# A nanobody against an Erysipelotrichales phosphoesterase, residue by residue

The starting design is a nanobody that sits against a phosphoesterase from Erysipelotrichales, cradling one of the target's loops while its CDR3 reaches across to nearby strands and a helix. Every structure and outcome described here comes from computer prediction and scoring of the modelled interface, with nothing measured in the lab.

Starting nanobody: QLQLVESGGGLVQAGGSMRLSCAASRNVANLIMGWHRQAPGKQRELVAKIQRTTTSYADSVKGRFTISRDNTKNTVYLQMNSLKVEDTAVYYCAALIGPFSEQYWGQGTQVTVSS

Target: MKIGIISDTHNVLRNDVLEELQTCDYILHAGDIMKEEILEKLKKTAPLIVVKGNNDYLMLNEEEYFTLAGYRFYMVHQIGEKKDVDFYIYGHSHRYECYIQNGVQYLNPGSCGRKRFSLPLTYIILILNPNGYEIIQKDVQ

This is the structural model for those sequences.
Amino acid sequence: MKIGIISDTHNVLRNDVLEELQTCDYILHAGDIMKEEILEKLKKTAPLIVVKGNNDYLMLNEEEYFTLAGYRFYMVHQIGEKKDVDFYIYGHSHRYECYIQNGVQYLNPGSCGRKRFSLPLTYIILILNPNGYEIIQKDVQ
Amino acid sequence: QLQLVESGGGLVQAGGSMRLSCAASRNVANLIMGWHRQAPGKQRELVAKIQRTTTSYADSVKGRFTISRDNTKNTVYLQMNSLKVEDTAVYYCAALIGPFSEQYWGQGTQVTVSS
């Protein structure tokens, strides 16, 4: 199972990112989409799970719990309380982050939209298999 | 599977009031419910939403519009006061069903504010 994980697009959906997402089974978006047209374009690309970011005025849940390929996920825009899950997905900082704490895989894909300060544009491709998973950091431009 | 039917739109003078209703075909008490509007030639925009007892509003309607619901009737309301010509739009009721962020939409009701 191939999952595209993006965040903090801020009204920008780049063509090379969209082309990669078209090959994904699911898209996860950790918030700060801003324009509803970006949300609609992502929904037409693959099954989408999305949470509300701090800059969004959209009809979205602030957090989502879900299961994909037998793995348990929690997604929220701003990292907070620990959760009993396999994957903890977040955004907000525009920084790529990937670490394990207390058996939970934390993932921030960074931003793949607008450059902020000198932070690189990034996203994640997550490959789920019955015996494990692979995390691939993708750099944009 | 979920049906939403808006009613209560029509013609109203500027400064007037109007209440829209959104009847749901089943219980929506645990869903985020919202009102969107689309003026001619513009993109659809969220104007009010309610989750449980928490409400929020677009800046353009704060203090003038109030979203509420009656869970015994599976109905969501939009009370619109101090109406302006720029409030003229088709108003849509929507519900969010997770986790795949599925939105269910009504057919819309026209609100026309005359000067």

Residues are numbered sequentially along each chain, without an antibody numbering scheme.

The cradled loop runs from target Tyr57 to Asn61. Its Met59 is surrounded by binder Ile32, His36, Leu46, Ala94 and Leu96, while its Tyr57 hydrogen-bonds to the binder's backbone at Val47, Ser56, Tyr57 and Ala58. (Both chains have a Tyr57.) In CDR3, Pro99 and Phe100 lie on a largely hydrophobic patch, and the backbone of Ser101 meets target Lys43 on the helix.

Each mutant carries a single change and is compared with the parent, meaning the best design so far.

## The CDR2 backbone and the CDR3 tip

What does threonine in place of Ser56 do, at a CDR2 position whose backbone bonds to target Tyr57? The mutant is inferior by the score. It has no reliable predicted pose, so its contacts are unknown, though the added methyl group may crowd this stretch of backbone.

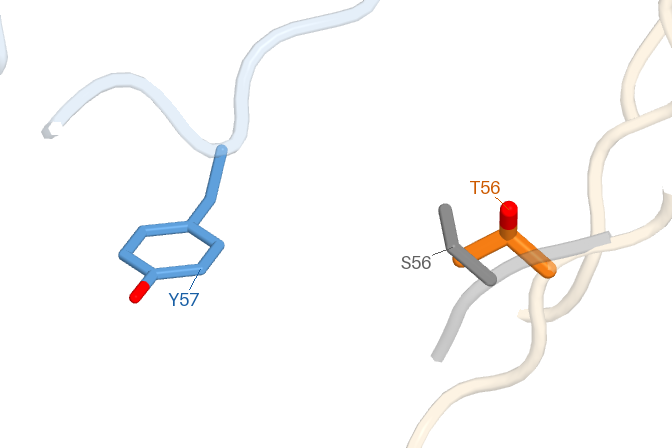
Threonine (orange) in place of binder Ser56 (gray), with target Tyr57 in blue. The close-ups each come from a single predicted structure, whose polar contacts are dashed; the text follows the consensus of the predictions, so the two can differ.

Over in CDR3, Pro99 rests on Phe66 in a target strand. How does asparagine in place of Pro99 fare? The change is predicted to be damaging, and the nanobody's placement becomes uncertain. Proline restricts the backbone and offers a nonpolar ring, and a flexible, polar asparagine probably replaces neither feature.

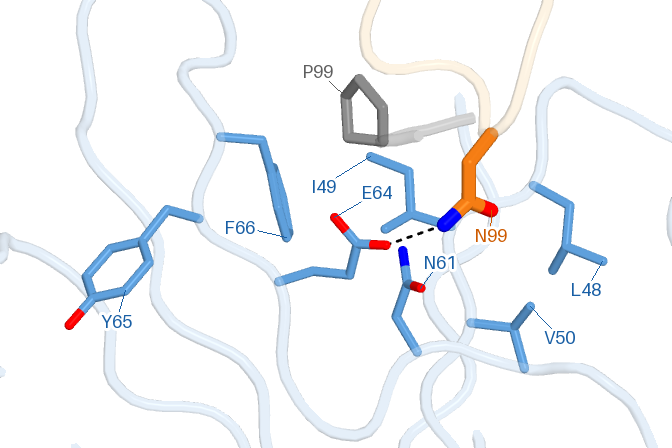
Asparagine in place of Pro99, near target residues including Ile49, Glu64 and Phe66.

What about tryptophan in place of Pro99, bringing a large aromatic group to that Phe66 contact? This mutant is also inferior by the score, with no trustworthy model of the complex. Tryptophan has ample nonpolar surface, which suggests that proline's compact shape or rigidity matters here.

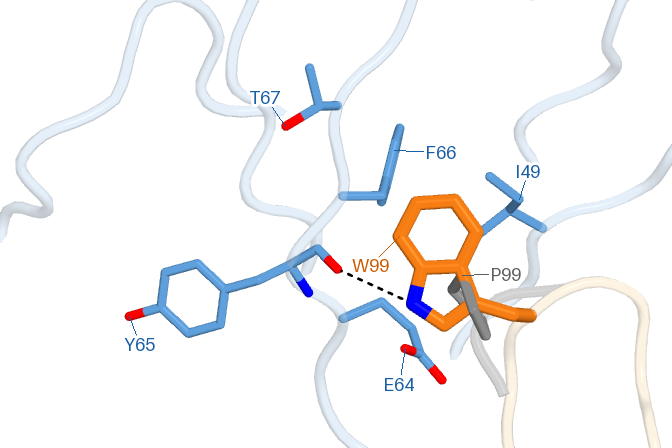
Tryptophan in place of Pro99, with target Ile49 and Glu64 through Thr67.

Next door, binder Phe100 lies across target Tyr26, Pro47 and Ile49. What happens with leucine in place of Phe100? It is predicted to be tolerated, scoring about level with the parent, which stays as it is. Leucine keeps only the Tyr26 contact, so the aromatic ring and its wider reach appear dispensable.

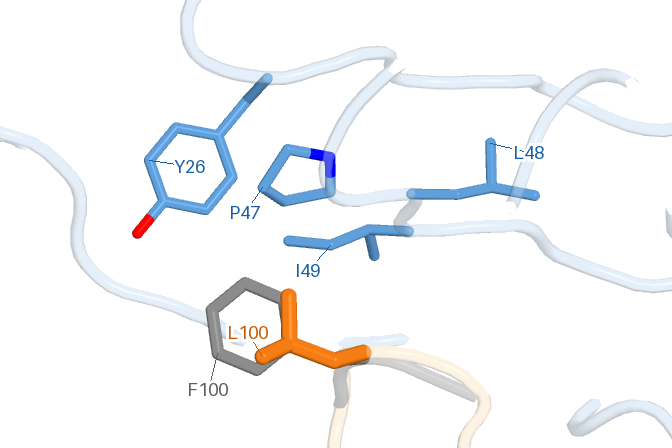
Leucine in place of Phe100, beside target Tyr26, Pro47, Leu48 and Ile49.

How does a smaller, more polar aromatic ring do at the contact with target Phe66, with histidine in place of Pro99? The prediction is that it is damaging. No dependable binding geometry emerges, and with such different side chains all falling short, proline's hold on the loop's shape is a plausible common explanation.

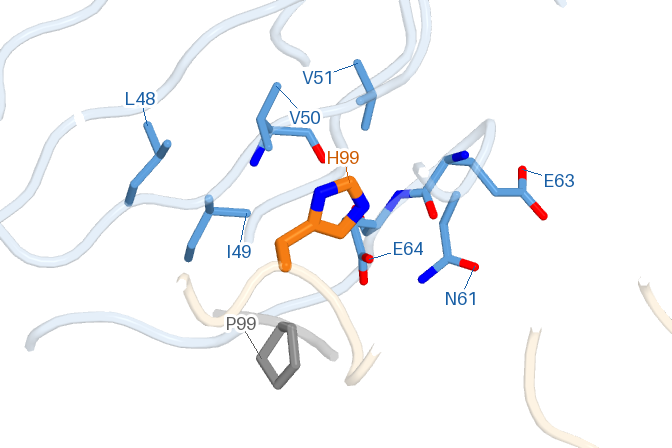
Histidine in place of Pro99, laid onto the parent's pose near target residues including Ile49, Val50, Asn61 and Glu64.

Does isoleucine in place of Phe100 behave like leucine on the patch formed by target Tyr26, Pro47 and Ile49? No, this mutant is inferior to the parent by the score, and its pose is too uncertain to interpret. The two isomers are similarly hydrophobic, so shape is the likely difference: isoleucine branches right beside the backbone.

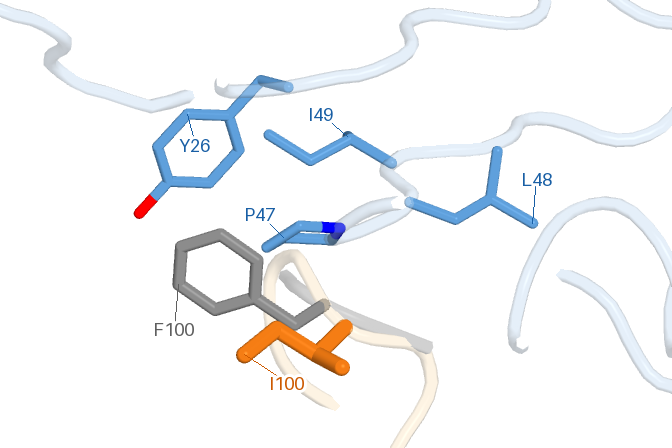
Isoleucine in place of Phe100, with target Tyr26 and Pro47 through Ile49.

## Along the target loop

In CDR1, Ile32 touches target Met59 and Asn61. What comes of shortening it, with valine in place of Ile32? The change is predicted to be tolerated, but brings no gain and is not kept. Valine holds on to Met59 and loses Asn61, while target Tyr57 loses its contact with binder Leu46 and its bonds to the backbone of binder Ser56 and Tyr57. The contacts do not explain why these losses cost so little.

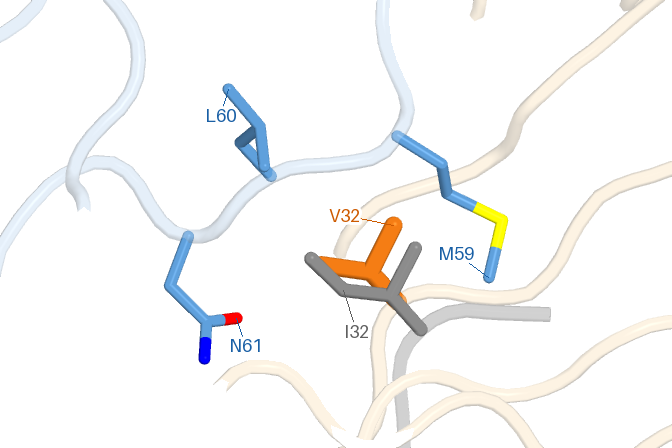
Valine in place of Ile32, next to target Met59, Leu60 and Asn61.

What is the effect of isoleucine in place of Ser56, where the parent's backbone bonds to target Tyr57? It is predicted to be damaging, and the model cannot place the nanobody with confidence. Isoleucine and threonine both branch at the first side-chain carbon, hinting that this position has little room for such a shape.

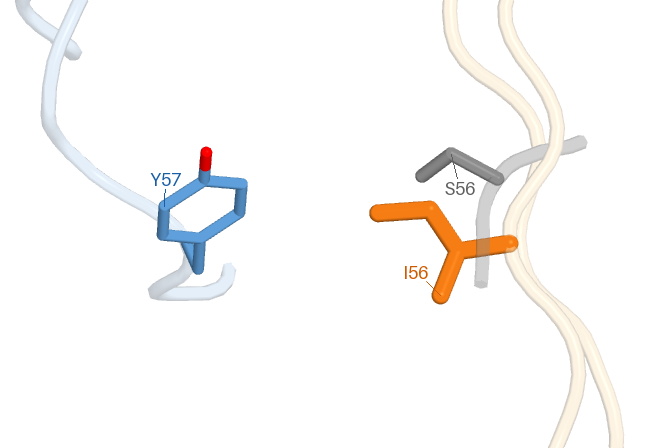
Isoleucine in place of Ser56, beside target Tyr57.

## CDR3 between helix and strands

Binder Ser101 meets target Lys43 through its backbone alone. How does asparagine in place of Ser101 compare? This mutant is superior by the score and becomes the parent. Asn101 keeps the backbone bond, adds a side-chain hydrogen bond to Lys43 and rests against target Val50. The amide probably reaches a partner that serine is too short to engage, and its oxygen is a natural acceptor for lysine.

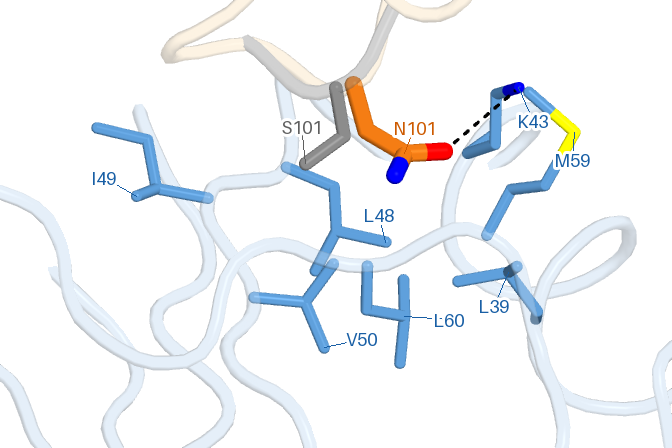
Asparagine in place of Ser101, among target residues including Lys43, Val50 and Met59.

With Asn101 carried forward, what does arginine in place of Phe100 do at the contact with target Tyr26, Pro47 and Ile49? The score rates it inferior, and the predicted arrangement is unreliable. A charged group is costly to take out of water, which may make it a poor match for this mostly nonpolar patch.

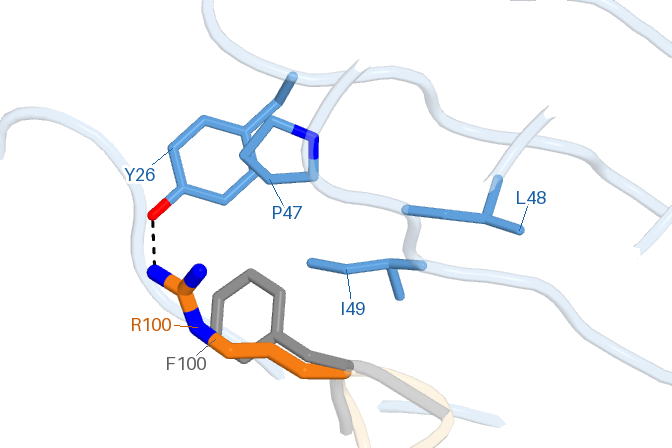
Arginine in place of Phe100, near target Tyr26, Pro47, Leu48 and Ile49.

## Around target Tyr57 and Met59

The binder's own Tyr57, in CDR2, bonds through its backbone to the target's Tyr57. What follows from alanine in place of Tyr57 on the binder? The change is predicted to be neutral, and the parent keeps its tyrosine. The backbone bond survives, and the target tyrosine gains packing from binder Lys49 and a side-chain hydrogen bond from Ser56. This position seems to contribute mainly through its backbone.

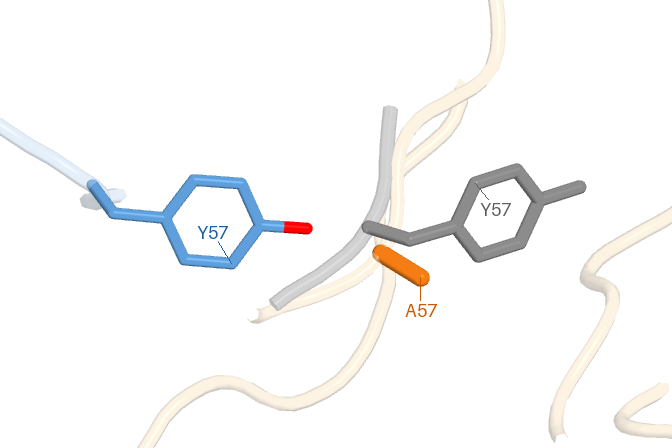
Alanine in place of binder Tyr57, shown with target Tyr57.

Met33 in CDR1 only grazes target Met59. Does valine in place of Met33 make a difference? It is predicted to be strongly advantageous, and this mutant becomes the parent. Valine also just brushes Met59. Elsewhere, binder Lys49 settles against target Tyr57, while binder Leu46 and Ala94 lose their packing on Met59. These contacts do not account for so large a gain. One possibility is that valine, which favors strand conformations, better supports the nanobody's binding face from within.

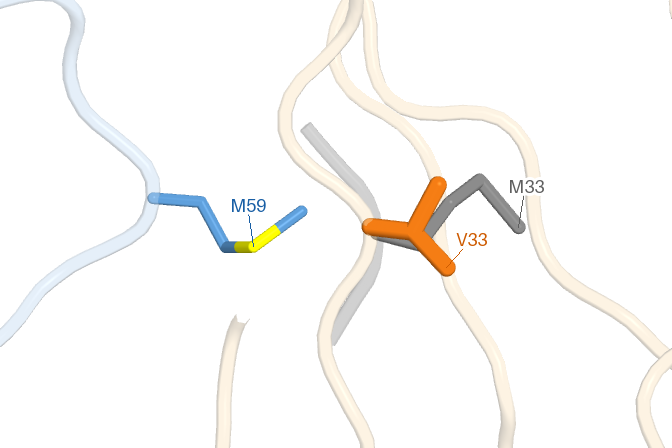
Valine in place of Met33, with target Met59.

On this new parent, what does leucine in place of Ile32 do at the contact with target Met59 and Asn61? The mutant is superior by the score, so Leu32 joins Val33 and Asn101 in the parent. Leucine lies against target Met59 and Leu60, and binder Gln51 now hydrogen-bonds to Asn61. The likely benefit is better matching, with the hydrophobic side chain meeting hydrophobic neighbors and the target's amide finding a polar partner.

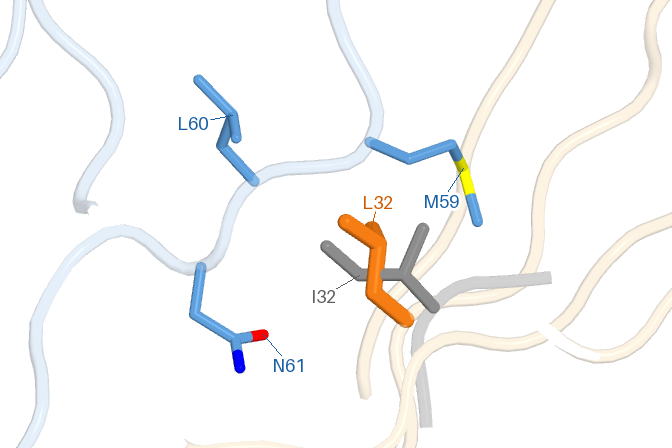
Leucine in place of Ile32, alongside target Met59, Leu60 and Asn61.

Leu96 in CDR3 also touches target Met59 and Leu60. How does valine in place of Leu96 fare? It is predicted to be tolerated, with no clear difference, and is not carried forward. The shorter side chain keeps Met59 and loses Leu60, while binder Leu46 regains its contact with Met59, perhaps offsetting the loss.

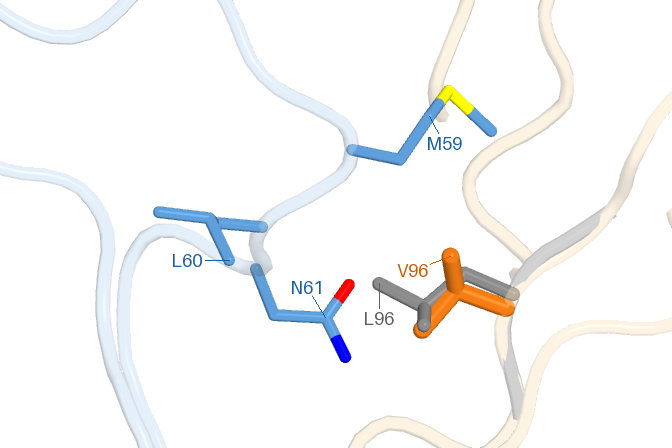
Valine in place of Leu96, with target Met59, Leu60 and Asn61.

Gly34 in CDR1 makes only glancing contact with target Met59. What if it gains a side chain, with aspartate in place of Gly34? The mutant is far inferior by the score. Aspartate does pack against Met59, and binder Arg52 forms a salt bridge with target Glu63. However, binder His36, Leu32 and Leu46 lose their contacts with target Met59, Leu60 and Tyr57, respectively. Forcing bulk and a negative charge next to the methionine probably disturbs the packing all around it.

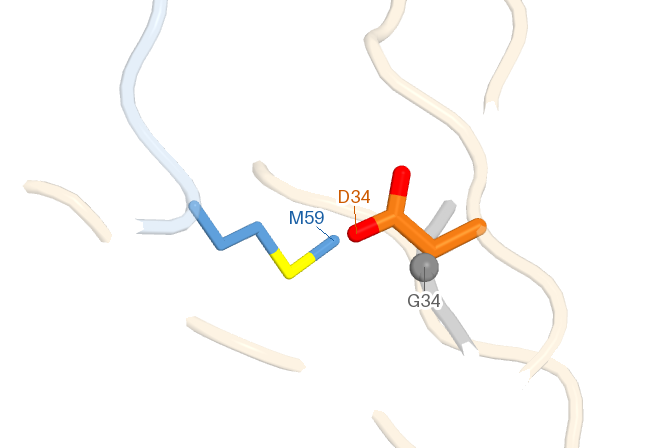
Aspartate in place of Gly34, beside target Met59.

## The helix side of CDR3

In the current parent, Asn101 bonds to target Lys43 through both backbone and side chain, touches Val50, and also hydrogen-bonds to the backbone of Met59. What happens with tryptophan in place of Asn101? The change is predicted to be tolerated, scoring much like the parent, and asparagine stays. Tryptophan spreads over target Glu36, Leu39, Glu40, Lys43, Leu48, Val50 and Leu60, keeps the Met59 bond and pairs backbone to backbone with Leu48. Binder Gln103 gains a bond to target Glu36 and Leu46 touches Met59 again, while binder Ala58 stops packing against target Tyr57. The broader contact may roughly repay the lost hydrogen bonds to Lys43.

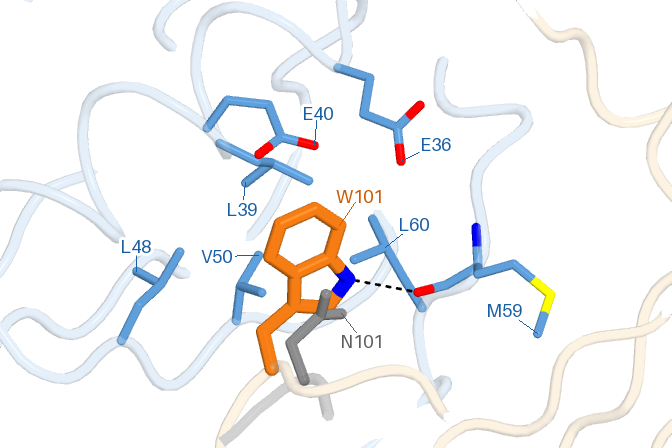
Tryptophan in place of Asn101, among target residues including Glu36, Leu39, Leu48, Val50 and Leu60.

Can a longer amide, glutamine in place of Asn101, serve the same contacts with target Lys43, Val50 and Met59? This change is predicted to be damaging. Glutamine touches Lys43 and Val50 but makes none of asparagine's hydrogen bonds, although binder Leu46 regains Met59. The extra methylene probably carries the amide out of position without supplying tryptophan's broad packing in return.

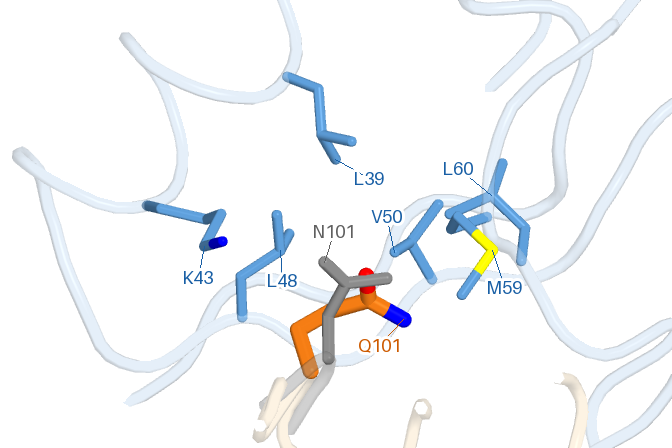
Glutamine in place of Asn101, near target residues including Lys43, Val50 and Met59.

## The whole interface

The best design has leucine in place of Ile32, valine in place of Met33 and asparagine in place of Ser101. It is far superior to the starting design by the score, and its interface is predicted with confidence.

Its sequence: QLQLVESGGGLVQAGGSMRLSCAASRNVANLLVGWHRQAPGKQRELVAKIQRTTTSYADSVKGRFTISRDNTKNTVYLQMNSLKVEDTAVYYCAALIGPFNEQYWGQGTQVTVSS

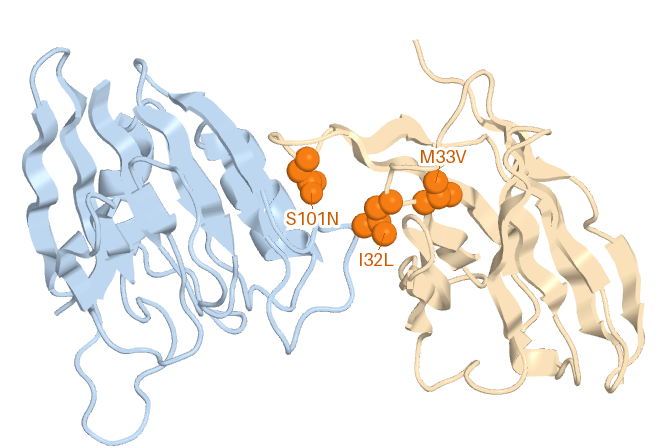
The whole final complex, with the target in pale blue, the binder in pale orange and the side chains that differ from the start as orange spheres.

The predictions favor a binder that surrounds target Met59 and Leu60 with mostly nonpolar side chains. Leucine is the best of those tried at binder position 32, and either leucine or valine serves at 96. Valine is strongly favored over methionine at 33 despite hardly meeting the target, and glycine is strongly favored over aspartate at 34.

Target Tyr57 is held largely by the binder's backbone at positions 47 and 56 to 58. Position 57 accepts alanine as well as tyrosine, but 56 prefers a small serine to branched threonine or isoleucine, so a backbone contact does not always leave the side chain free to vary.

In CDR3, the predictions favor proline at 99, against target Ile49 and Phe66, and phenylalanine or leucine at 100, against Tyr26, where isoleucine and arginine are best avoided. Position 101 does best with asparagine, which hydrogen-bonds to target Lys43 and the Met59 backbone, or about equally with tryptophan, which trades the Lys43 bonds for broad packing. Serine and glutamine both score below asparagine there.